Side-chain swaps in an antibody Fv designed against RsfS

The target is the ribosomal silencing factor RsfS: MESLEIAKIAAQTAHEVKADDVLILDVRDMTTVCDYFVIASAPTRIQTKDIARKMEQALEIEGVAKSRIQGRDEASWILLDYGMVVLHVFLTQEREFYDLEGRWSDAEIIFDSNTLSV

The starting Fv, with each chain numbered sequentially, is: VH: EVQLVESGGGVVQPGRSLRLSCAASGFTFSSYAMHWVRQAPGKGLEWVAVIWNDGSKKYYADSVKGRFTISRDNSKSTLYLQMNNLRAEDTAVYYCARDLGSNIFFPYLGEYILLYWGQGTLVTVSS VL: QSVLTQPPSVSAAPGQKVTISCSGSSSNIESLTVSWYQQLPGTAPKLLIYDDNKRPSGIPDRFSGSKSGTSATLGITGLQTGDEADYYCGTTIRKTMQMVFGGGTKLTVL

Here is the predicted structure of the unmutated complex.
């Protein structure tokens, strides 16, 4: 499965389970780290854990290999590393503090849950 | 307390190899990116390489690419630098350094920040 | 060809203020953060400033950092003789995920 499809499934899943401010950043021309960041947030640690679990389940159903997972226990910043796609699920305060999307502000945004029709 | 202790430096002839080690203690080693930085006598700092916390990503300065290999053993809390085909310009004190992040994600912010440093080990390459 | 350029030396008297500059191209400084390191004679470097203007625990507030345009600046007020050291700026090149340092600035306290 191509990296953009993985990113889209993860972002759509996060949006469906009511994650806040879901973004896909295209970083292919900015760094060698990966192709895409998927960024989402929620106001509670329980919600961040649930979003990450739902993203993992959706990708597993599609046959995507298991991620490397960091930060699940603390749940203030959960990272799911699928190789060329890296998923970031933040507690809202941590997202504002670290400003990951601002630090990568030259990246093209190819998905933004806030521009979808209500 | 955080401690980083380098070893394996010495005097070698050009074209030979050395392996440096850095023993880490006082923190959860597997949670942090680790770096090598070198300093030639009387010169400034030169970043050499980084390995990310789980070993999944490694990056090198152009001056050492293809000759040096960074690695880590998280079960032994040890960082390594394998230096092959050594040249006179590789003569330096080699420091290991731990990235700042109290969380393991700081490199994803596009930043390396070297908070803790070892005392260094001297490598001399001469004929 | 240094990505980051620092003056080779600066000097000032005890109690005075000194600034140390670090200059780079717009792709390196304006889009990247800068960190500052102090190296006392015969010792390993120590982090003074990260993320342009933040101090790690234990660094006194007489050390400050700022960035404007393509330049970053380390400021040291209330200069002490123990501040005689080499000072390096550092940044990360996101395209390659390599780190680079400036050439270093020797501070002499007269």
């Amino acid at each position: 499965m191509e990296s953009l499809e993985i990113a889209k499934i993860a972002a759509q899943t996060a949006h469906e389970v009511k994650a806040d401010d879901v973004l896909i950043l295209d970083v292919r021309d900015m760094t060698t780290v990966c192709d895409y960041f998927v960024i989402a947030s929620a106001p509670t640690r329980i919600q961040t854990k649930d979003i990450a679990r739902k993203m993992e389940q959706a990708l597993e159903i599609e046959g995507v290999a298991k991620s490397r997972i960091q930060g699940r226990d603390e749940a203030s910043w959960i990272l799911l590393d699928y190789g060329m796609v890296v998923l970031h699920v933040f507690l809202t305060q941590e997202r504002e503090f670290y400003d990951l999307e601002g630090r990568w502000s030259d990246a093209e945004i190819i998905f933004d849950s806030n521009t979808l029709s209500v | 307390e955080v401690q980083l202790v380098e070893s394996g430096g010495g005097v070698v002839q050009p074209g030979r190899s050395l392996r440096l080690s850095c023993a880490a203690s006082g923190f959860t080693f597997s949670s942090y990116a680790m770096h090598w930085v070198r300093q030639a006598p009387g010169k400034g700092l030169e970043w050499v390489a980084v390995i990310w916390n789980d070993g999944s990503k490694k990056y090198y300065a152009d001056s050492v690419k293809g000759r040096f290999t960074i690695s880590r053993d998280n079960s032994k809390s040890t960082l390594y630098l394998q230096m092959n085909n050594l040249r006179a310009e590789d003569t330096a004190v080699y420091y290991c350094a731990r990235d700042l992040g109290s969380n393991i994600f700081f490199p994803y912010l596009g930043e390396y920040i070297l908070l803790y440093w070892g005392q260094g080990t001297l490598v001399t390459v001469s004929s | 060809q240094s990505v980051l350029t620092q003056p080779p030396s600066v000097s000032a008297a005890p109690g005075q203020k000194v600034t140390i500059s670090c200059s780079g191209s717009s792709s390196n400084i304006e889009s990247l953060t800068v960190s500052w390191y102090q190296q006392l004679p015969g010792t390993a470097p120590k982090l003074l400033i990260y993320d342009d203007n933040k101090r790690p625990s234990g660094i006194p507030d007489r050390f400050s950092g700022s960035k404007s345009g393509t330049s970053a600046t380390l400021g040291i007020t209330g200069l002490q003789t123990g501040d005689e050291a080499d000072y390096y700026c550092g940044t990360t090149i996101r395209k390659t995920m390599q780190m680079v340092f400036g050439g270093g600035t020797k501070l002499t306290v007269l």

All structures and effects described here come from computational prediction, and none has been measured.

The first variant is H:Y108L + H:L109M, in heavy-chain CDR-H3 (H: and L: mark the binder's chains, and unprefixed residues are the target's). H:Y108 rests against V33, F37, L79, V86 and H88, while H:L109 contacts W77, Y98, L100 and R103. The variant is predicted to bind worse than its parent sequence. H:L108 no longer reaches L79, V86 or H88, H:M109 loses L100, and the salt bridge from H:E111 to R103 disappears. Poorer coverage of this largely hydrophobic surface is a likely cause, though the swaps cannot be judged separately.

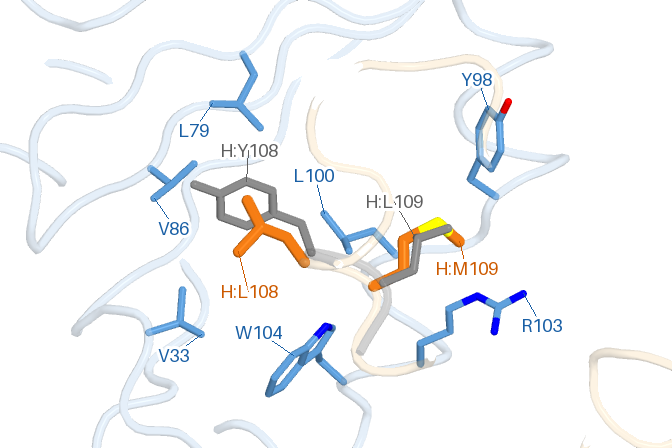
H:Y108L + H:L109M near V33, L79, V86, Y98, L100, R103 and W104, with old side chains gray, new ones orange and target residues blue. Dashes in these pictures mark polar contacts in a single prediction; a bond that most other predictions lack is treated as absent in the text.

H:F105L replaces a CDR-H3 ring that lies against the strand residues Q70, W77 and L79. The calculation disfavors it. Leucine keeps W77 and L79 but loses Q70, suggesting that it covers less of the sheet without offering a new interaction in return.

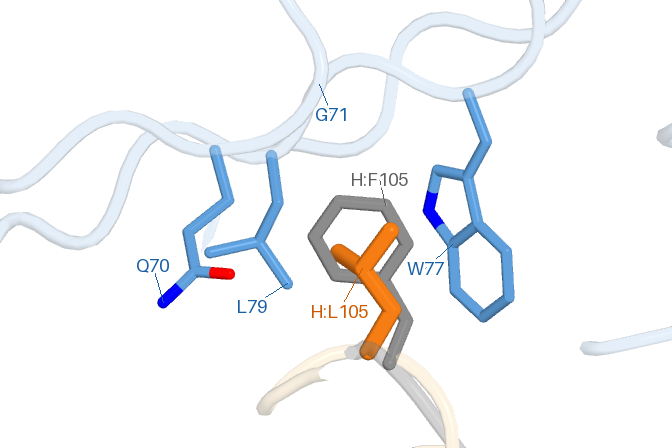
H:F105L with Q70, G71, W77 and L79.

H:K57R + H:F105R changes the same ring along with a CDR-H2 lysine that contacts V33 and hydrogen-bonds to its backbone. The pair is expected to help, and becomes the parent sequence. H:R57 retains the lysine's contacts and adds a hydrogen bond to the G83 backbone and a salt bridge with D81. H:R105 lies on W77 and L79 and bonds to the W77 backbone, and L:K54 is no longer close to the like-charged R103. Arginine can pack with its stem while bonding with its tip, which may be useful at either position.

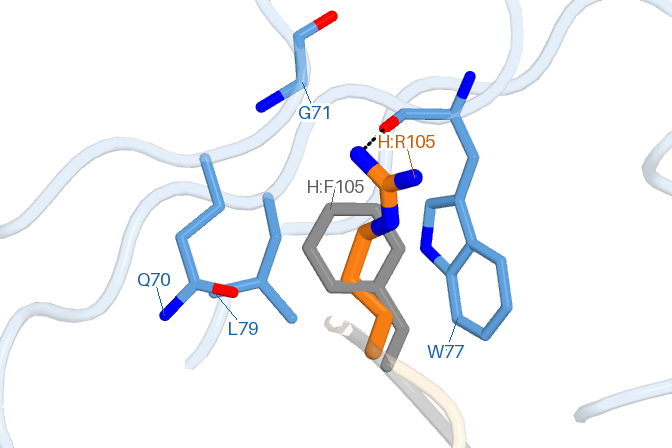
H:F105R with Q70, G71, W77 and L79.

H:Y108M acts alone on the tyrosine that covers V33, F37, L79, V86 and H88. This variant scores far above the parent sequence and replaces it. Methionine keeps all of those contacts and the backbone hydrogen bond to W104, and H:I104 now reaches L79. The contacts hardly explain so large a gain. Possibly a flexible, unbranched chain fits the patch more comfortably than a rigid phenol, while extending farther than leucine.

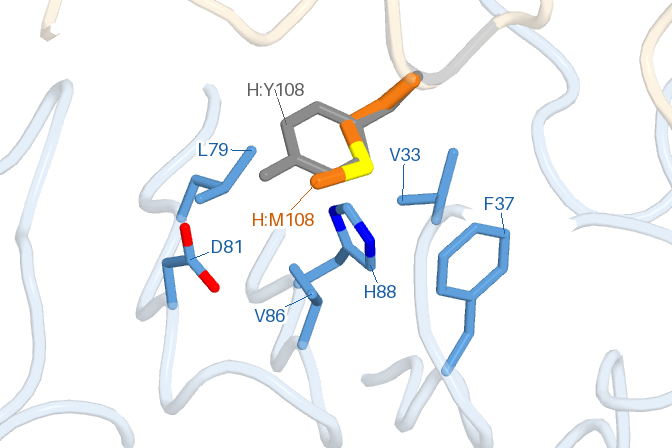
H:Y108M with V33, F37, L79, D81, V86 and H88.

In H:D54Y + L:R94L, the CDR-H2 aspartate forms a salt bridge and a backbone hydrogen bond with R68, though it sits near the like-charged D81. The CDR-L3 arginine rests on W104 and hydrogen-bonds to T31 and the R103 backbone. Predicted binding is much weaker. No reliable pose emerges, so new contacts cannot be assigned, but removing polar anchors from both chains at once is a plausible cause.

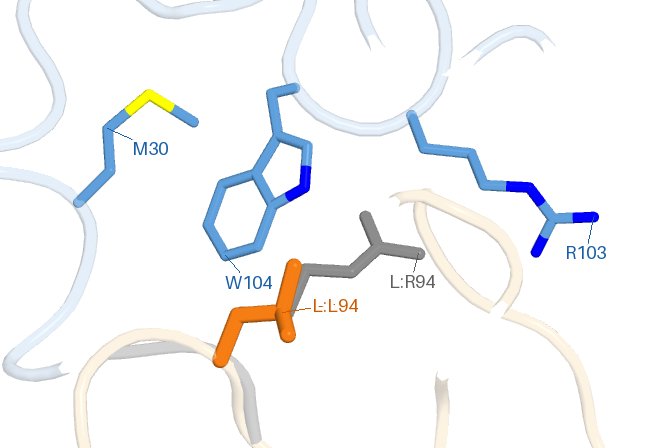
L:R94L near M30, R103 and W104, with the variant laid onto the earlier design's pose.

L:I29K alters a CDR-L1 residue that has no consistent contact with the target. The variant scores level with the parent sequence, which is retained. The lysine finds no lasting partner either, as might be expected away from the interface.

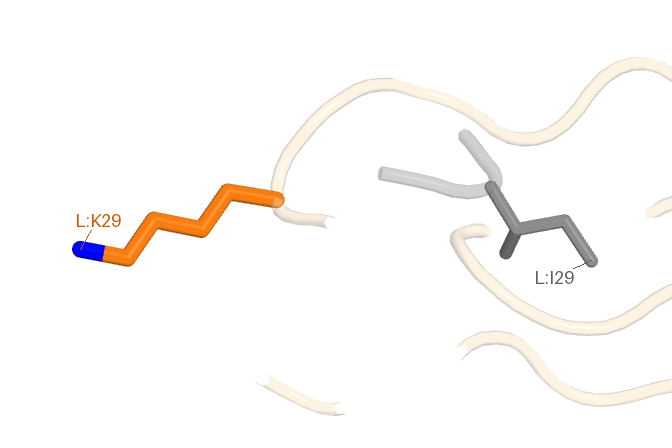
L:I29K, with the old binder laid onto the new pose and no target residue near enough to draw.

H:I104N + L:I29K combines that swap with one at a CDR-H3 isoleucine that contacts Q70 and L79. The combination is predicted to bind more tightly, and both swaps enter the parent sequence. H:N104 only grazes Q70, and L:K29 only grazes D106. H:R105 gives up L79 and the W77 backbone for a hydrogen bond to Y98, while H:F106 leaves Y98. Since L:I29K alone was neutral, H:I104N is the likelier contributor, perhaps by letting the loop settle differently.

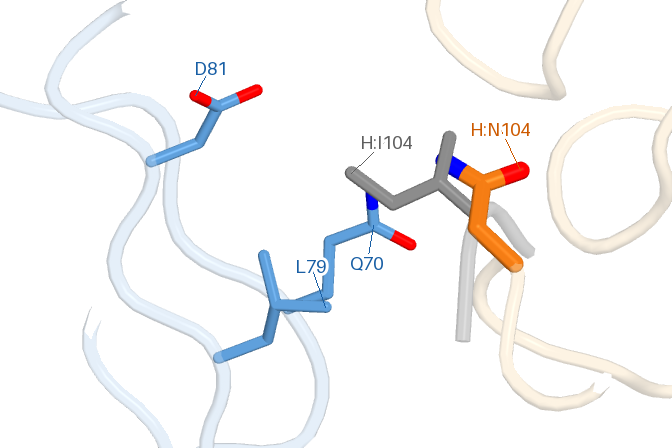
H:I104N with Q70, L79 and D81.

H:N104T + L:T96I changes that asparagine and a CDR-L3 threonine, which lightly touch Q70 and T32, respectively. The swaps are expected to hurt. H:T104 gains hydrogen bonds to Q70, and L:I96 remains marginal. However, H:R105 returns from its Y98 bond to its earlier contacts, and H:E111 loses its salt bridge with R103. The local gain may be outweighed by these losses elsewhere in the loop.

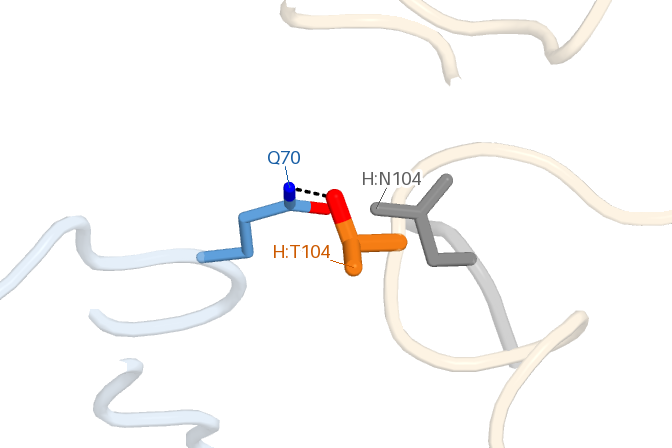
H:N104T with Q70.

H:R105W + L:R94V replaces the arginine that rests on W77 and bonds to Y98, and the one that rests on W104 and bonds to the R103 backbone. The calculation strongly disfavors this variant. H:W105 lies on V33, F37 and L79 instead, in the region served by H:M108. L:V94 retains T31 and W104 but has no side-chain donor for the R103 backbone. Either the relocated ring or the lost hydrogen bonds could be responsible.

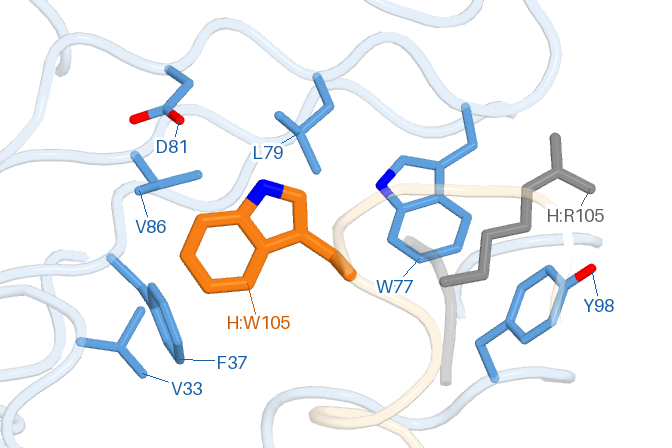
H:R105W with V33, F37, W77, L79, D81, V86 and Y98.

In H:L109Y + L:K95D, the leucine sits among W77, Y98, L100 and R103, and the CDR-L3 lysine pairs its backbone with those of M30 and T32. The result scores far below the parent sequence. H:Y109 keeps only L100 of its former neighbors, turning toward F37, L79, V86 and H88, and the H:E111 salt bridge is lost. L:D95 preserves the backbone pairing. This points to a poor fit of the ring in the leucine's site, although the charge reversal may also matter.

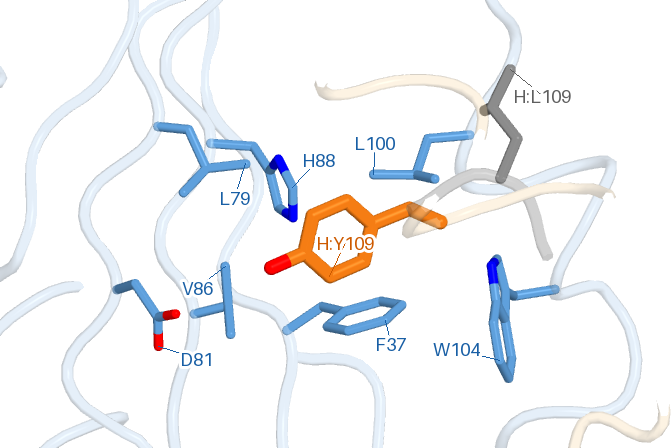
H:L109Y with F37, L79, D81, V86, H88, L100 and W104.

L:E30D shortens a CDR-L1 acid that makes no stable target contact. Predicted binding is essentially unchanged, and the swap is not carried forward. Aspartate keeps the charge and likewise stays clear of the target.

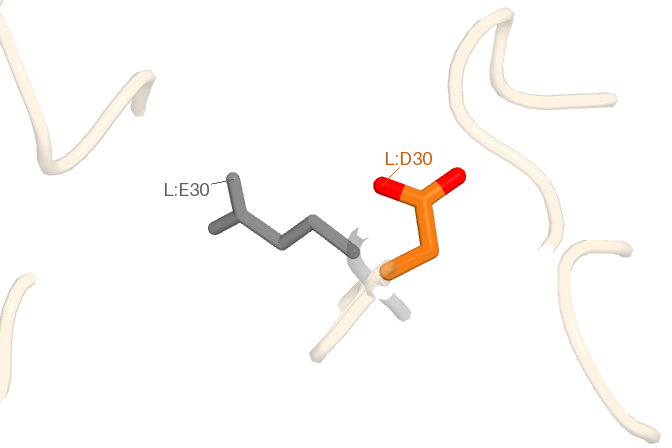
L:E30D, with no target residue near enough to draw.

H:Y59L + L:D51R involves a CDR-H2 tyrosine that brushes T32 and V33, and a CDR-L2 aspartate that forms a salt bridge with R103. The variant is predicted to bind far worse. H:L59 still brushes V33, but L:R51 places a positive charge beside R103, and H:R105 loses its bond to Y98. Turning attraction into repulsion is the most natural explanation, though it is not tested alone.

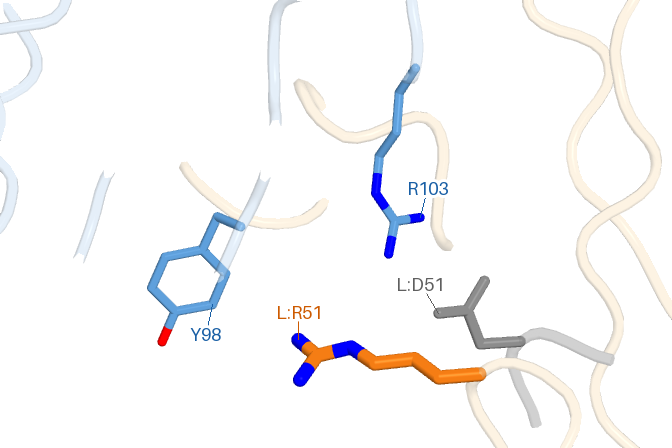
L:D51R with Y98 and R103.

H:W52F + L:T96Y changes the CDR-H2 tryptophan that rests on V33 and the threonine at the edge of T32. It scores below the parent sequence. H:F52 makes no consistent contact, and L:Y96 touches T32 as lightly as before. H:M108 also loses F37 and H88, and H:R105 its Y98 bond. The larger indole may be needed to reach V33 and keep CDR-H3 seated.

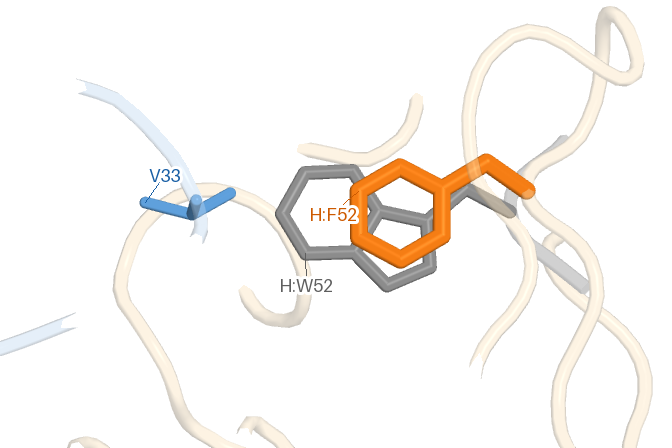
H:W52F with V33.

H:L109P is a single swap at the leucine held by W77, Y98, L100 and R103. It is expected to hurt severely. Proline touches only L100, and the neighboring H:M108 loses its backbone hydrogen bond to W104. H:N103 also leaves Q70, and H:R105 loses its Y98 bond. Proline's short ring and constrained backbone probably both underfill the site and distort the loop.

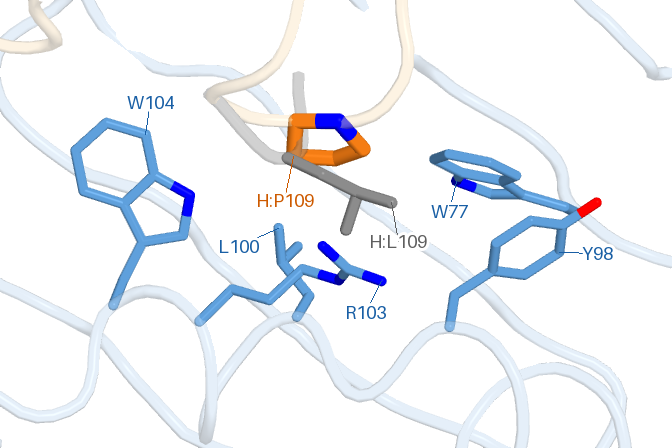
H:L109P with W77, Y98, L100, R103 and W104.

H:R57T + H:L109W changes the same leucine together with the arginine that engages V33, D81 and G83. Binding is predicted to be far weaker. The complex has no dependable pose, so any reason is tentative. Threonine is too short and lacks the charge to reproduce the arginine's bonds, and tryptophan may be too bulky for the leucine's site.

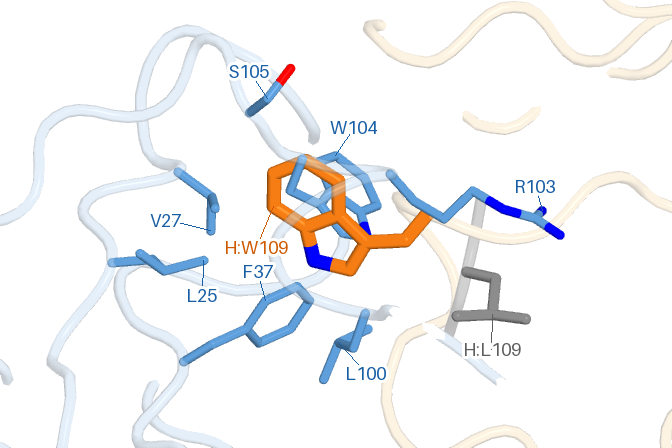
H:L109W near L25, V27, F37, L100, R103, W104 and S105, with the variant laid onto the earlier design's pose.

H:Y59N + H:N103R replaces the tyrosine bordering T32 and V33 and a CDR-H3 asparagine that lies against Q70. The pair is heavily disfavored by the calculation. H:N59 has no stable contact, H:R103 only skims F97 and Y98, and the binder shifts on the target. H:W52 moves from V33 to L79, and H:R57 no longer rests against V33. These modest-looking positions may help set the binder's orientation, but which swap moves it is unresolved.

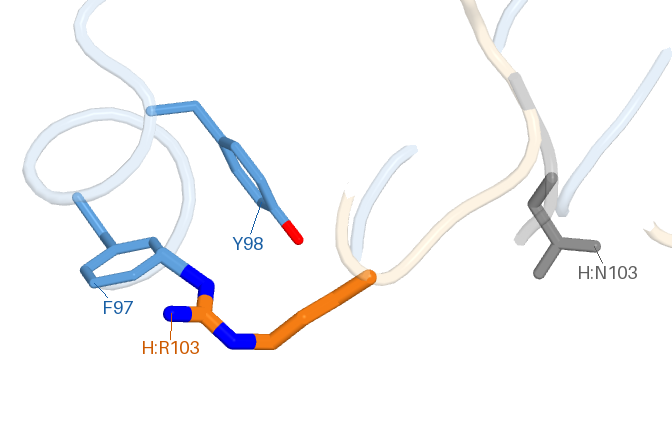
H:N103R near F97 and Y98, with the old binder laid onto the new pose.

The best design carries H:K57R + H:I104N + H:F105R + H:Y108M + L:I29K. It has a confidently modeled interface and is predicted to bind far better than the starting Fv. Its sequence is: VH: EVQLVESGGGVVQPGRSLRLSCAASGFTFSSYAMHWVRQAPGKGLEWVAVIWNDGSRKYYADSVKGRFTISRDNSKSTLYLQMNNLRAEDTAVYYCARDLGSNNRFPMLGEYILLYWGQGTLVTVSS VL: QSVLTQPPSVSAAPGQKVTISCSGSSSNKESLTVSWYQQLPGTAPKLLIYDDNKRPSGIPDRFSGSKSGTSATLGITGLQTGDEADYYCGTTIRKTMQMVFGGGTKLTVL

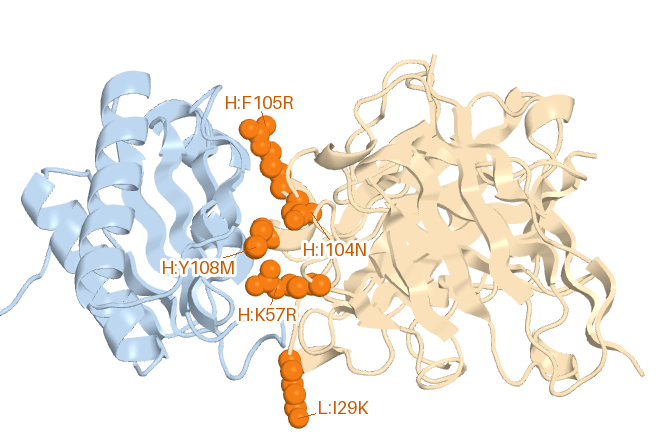
The whole final complex, with the target pale blue, the binder pale orange and side chains that differ from the start as orange spheres.

The predictions favor a binder that fills two adjoining, largely hydrophobic sites on RsfS with aliphatic side chains. Methionine at H:108 suits the sheet surface of F37, W77, L79, V86 and H88, and gives the clearest gain from a single swap. Leucine at H:109 suits the site among W77, Y98, L100 and R103, where every alternative tried belongs to a lower-scoring variant, although only proline is tested alone.

Around this core, the favored design has arginine at H:57 for D81 and the V33 and G83 backbones, at H:105 for W77 and Y98, and at L:94 for W104 and the R103 backbone. H:D51 is not involved, for the acids facing R103 are H:E111 and L:D51. H:W52 covers V33, H:D54 bonds to R68 and Q70, and the backbone of L:K95 pairs with M30 and T32. Asparagine is preferred at H:104 despite its slight contact, while the swaps at L:29 and L:30 matter little on their own. The calculations argue against proline at H:109 and, less directly, against large rings there, tryptophan at H:105, a positive charge beside R103, and removal of the polar anchors in CDR-H2 and CDR-L3.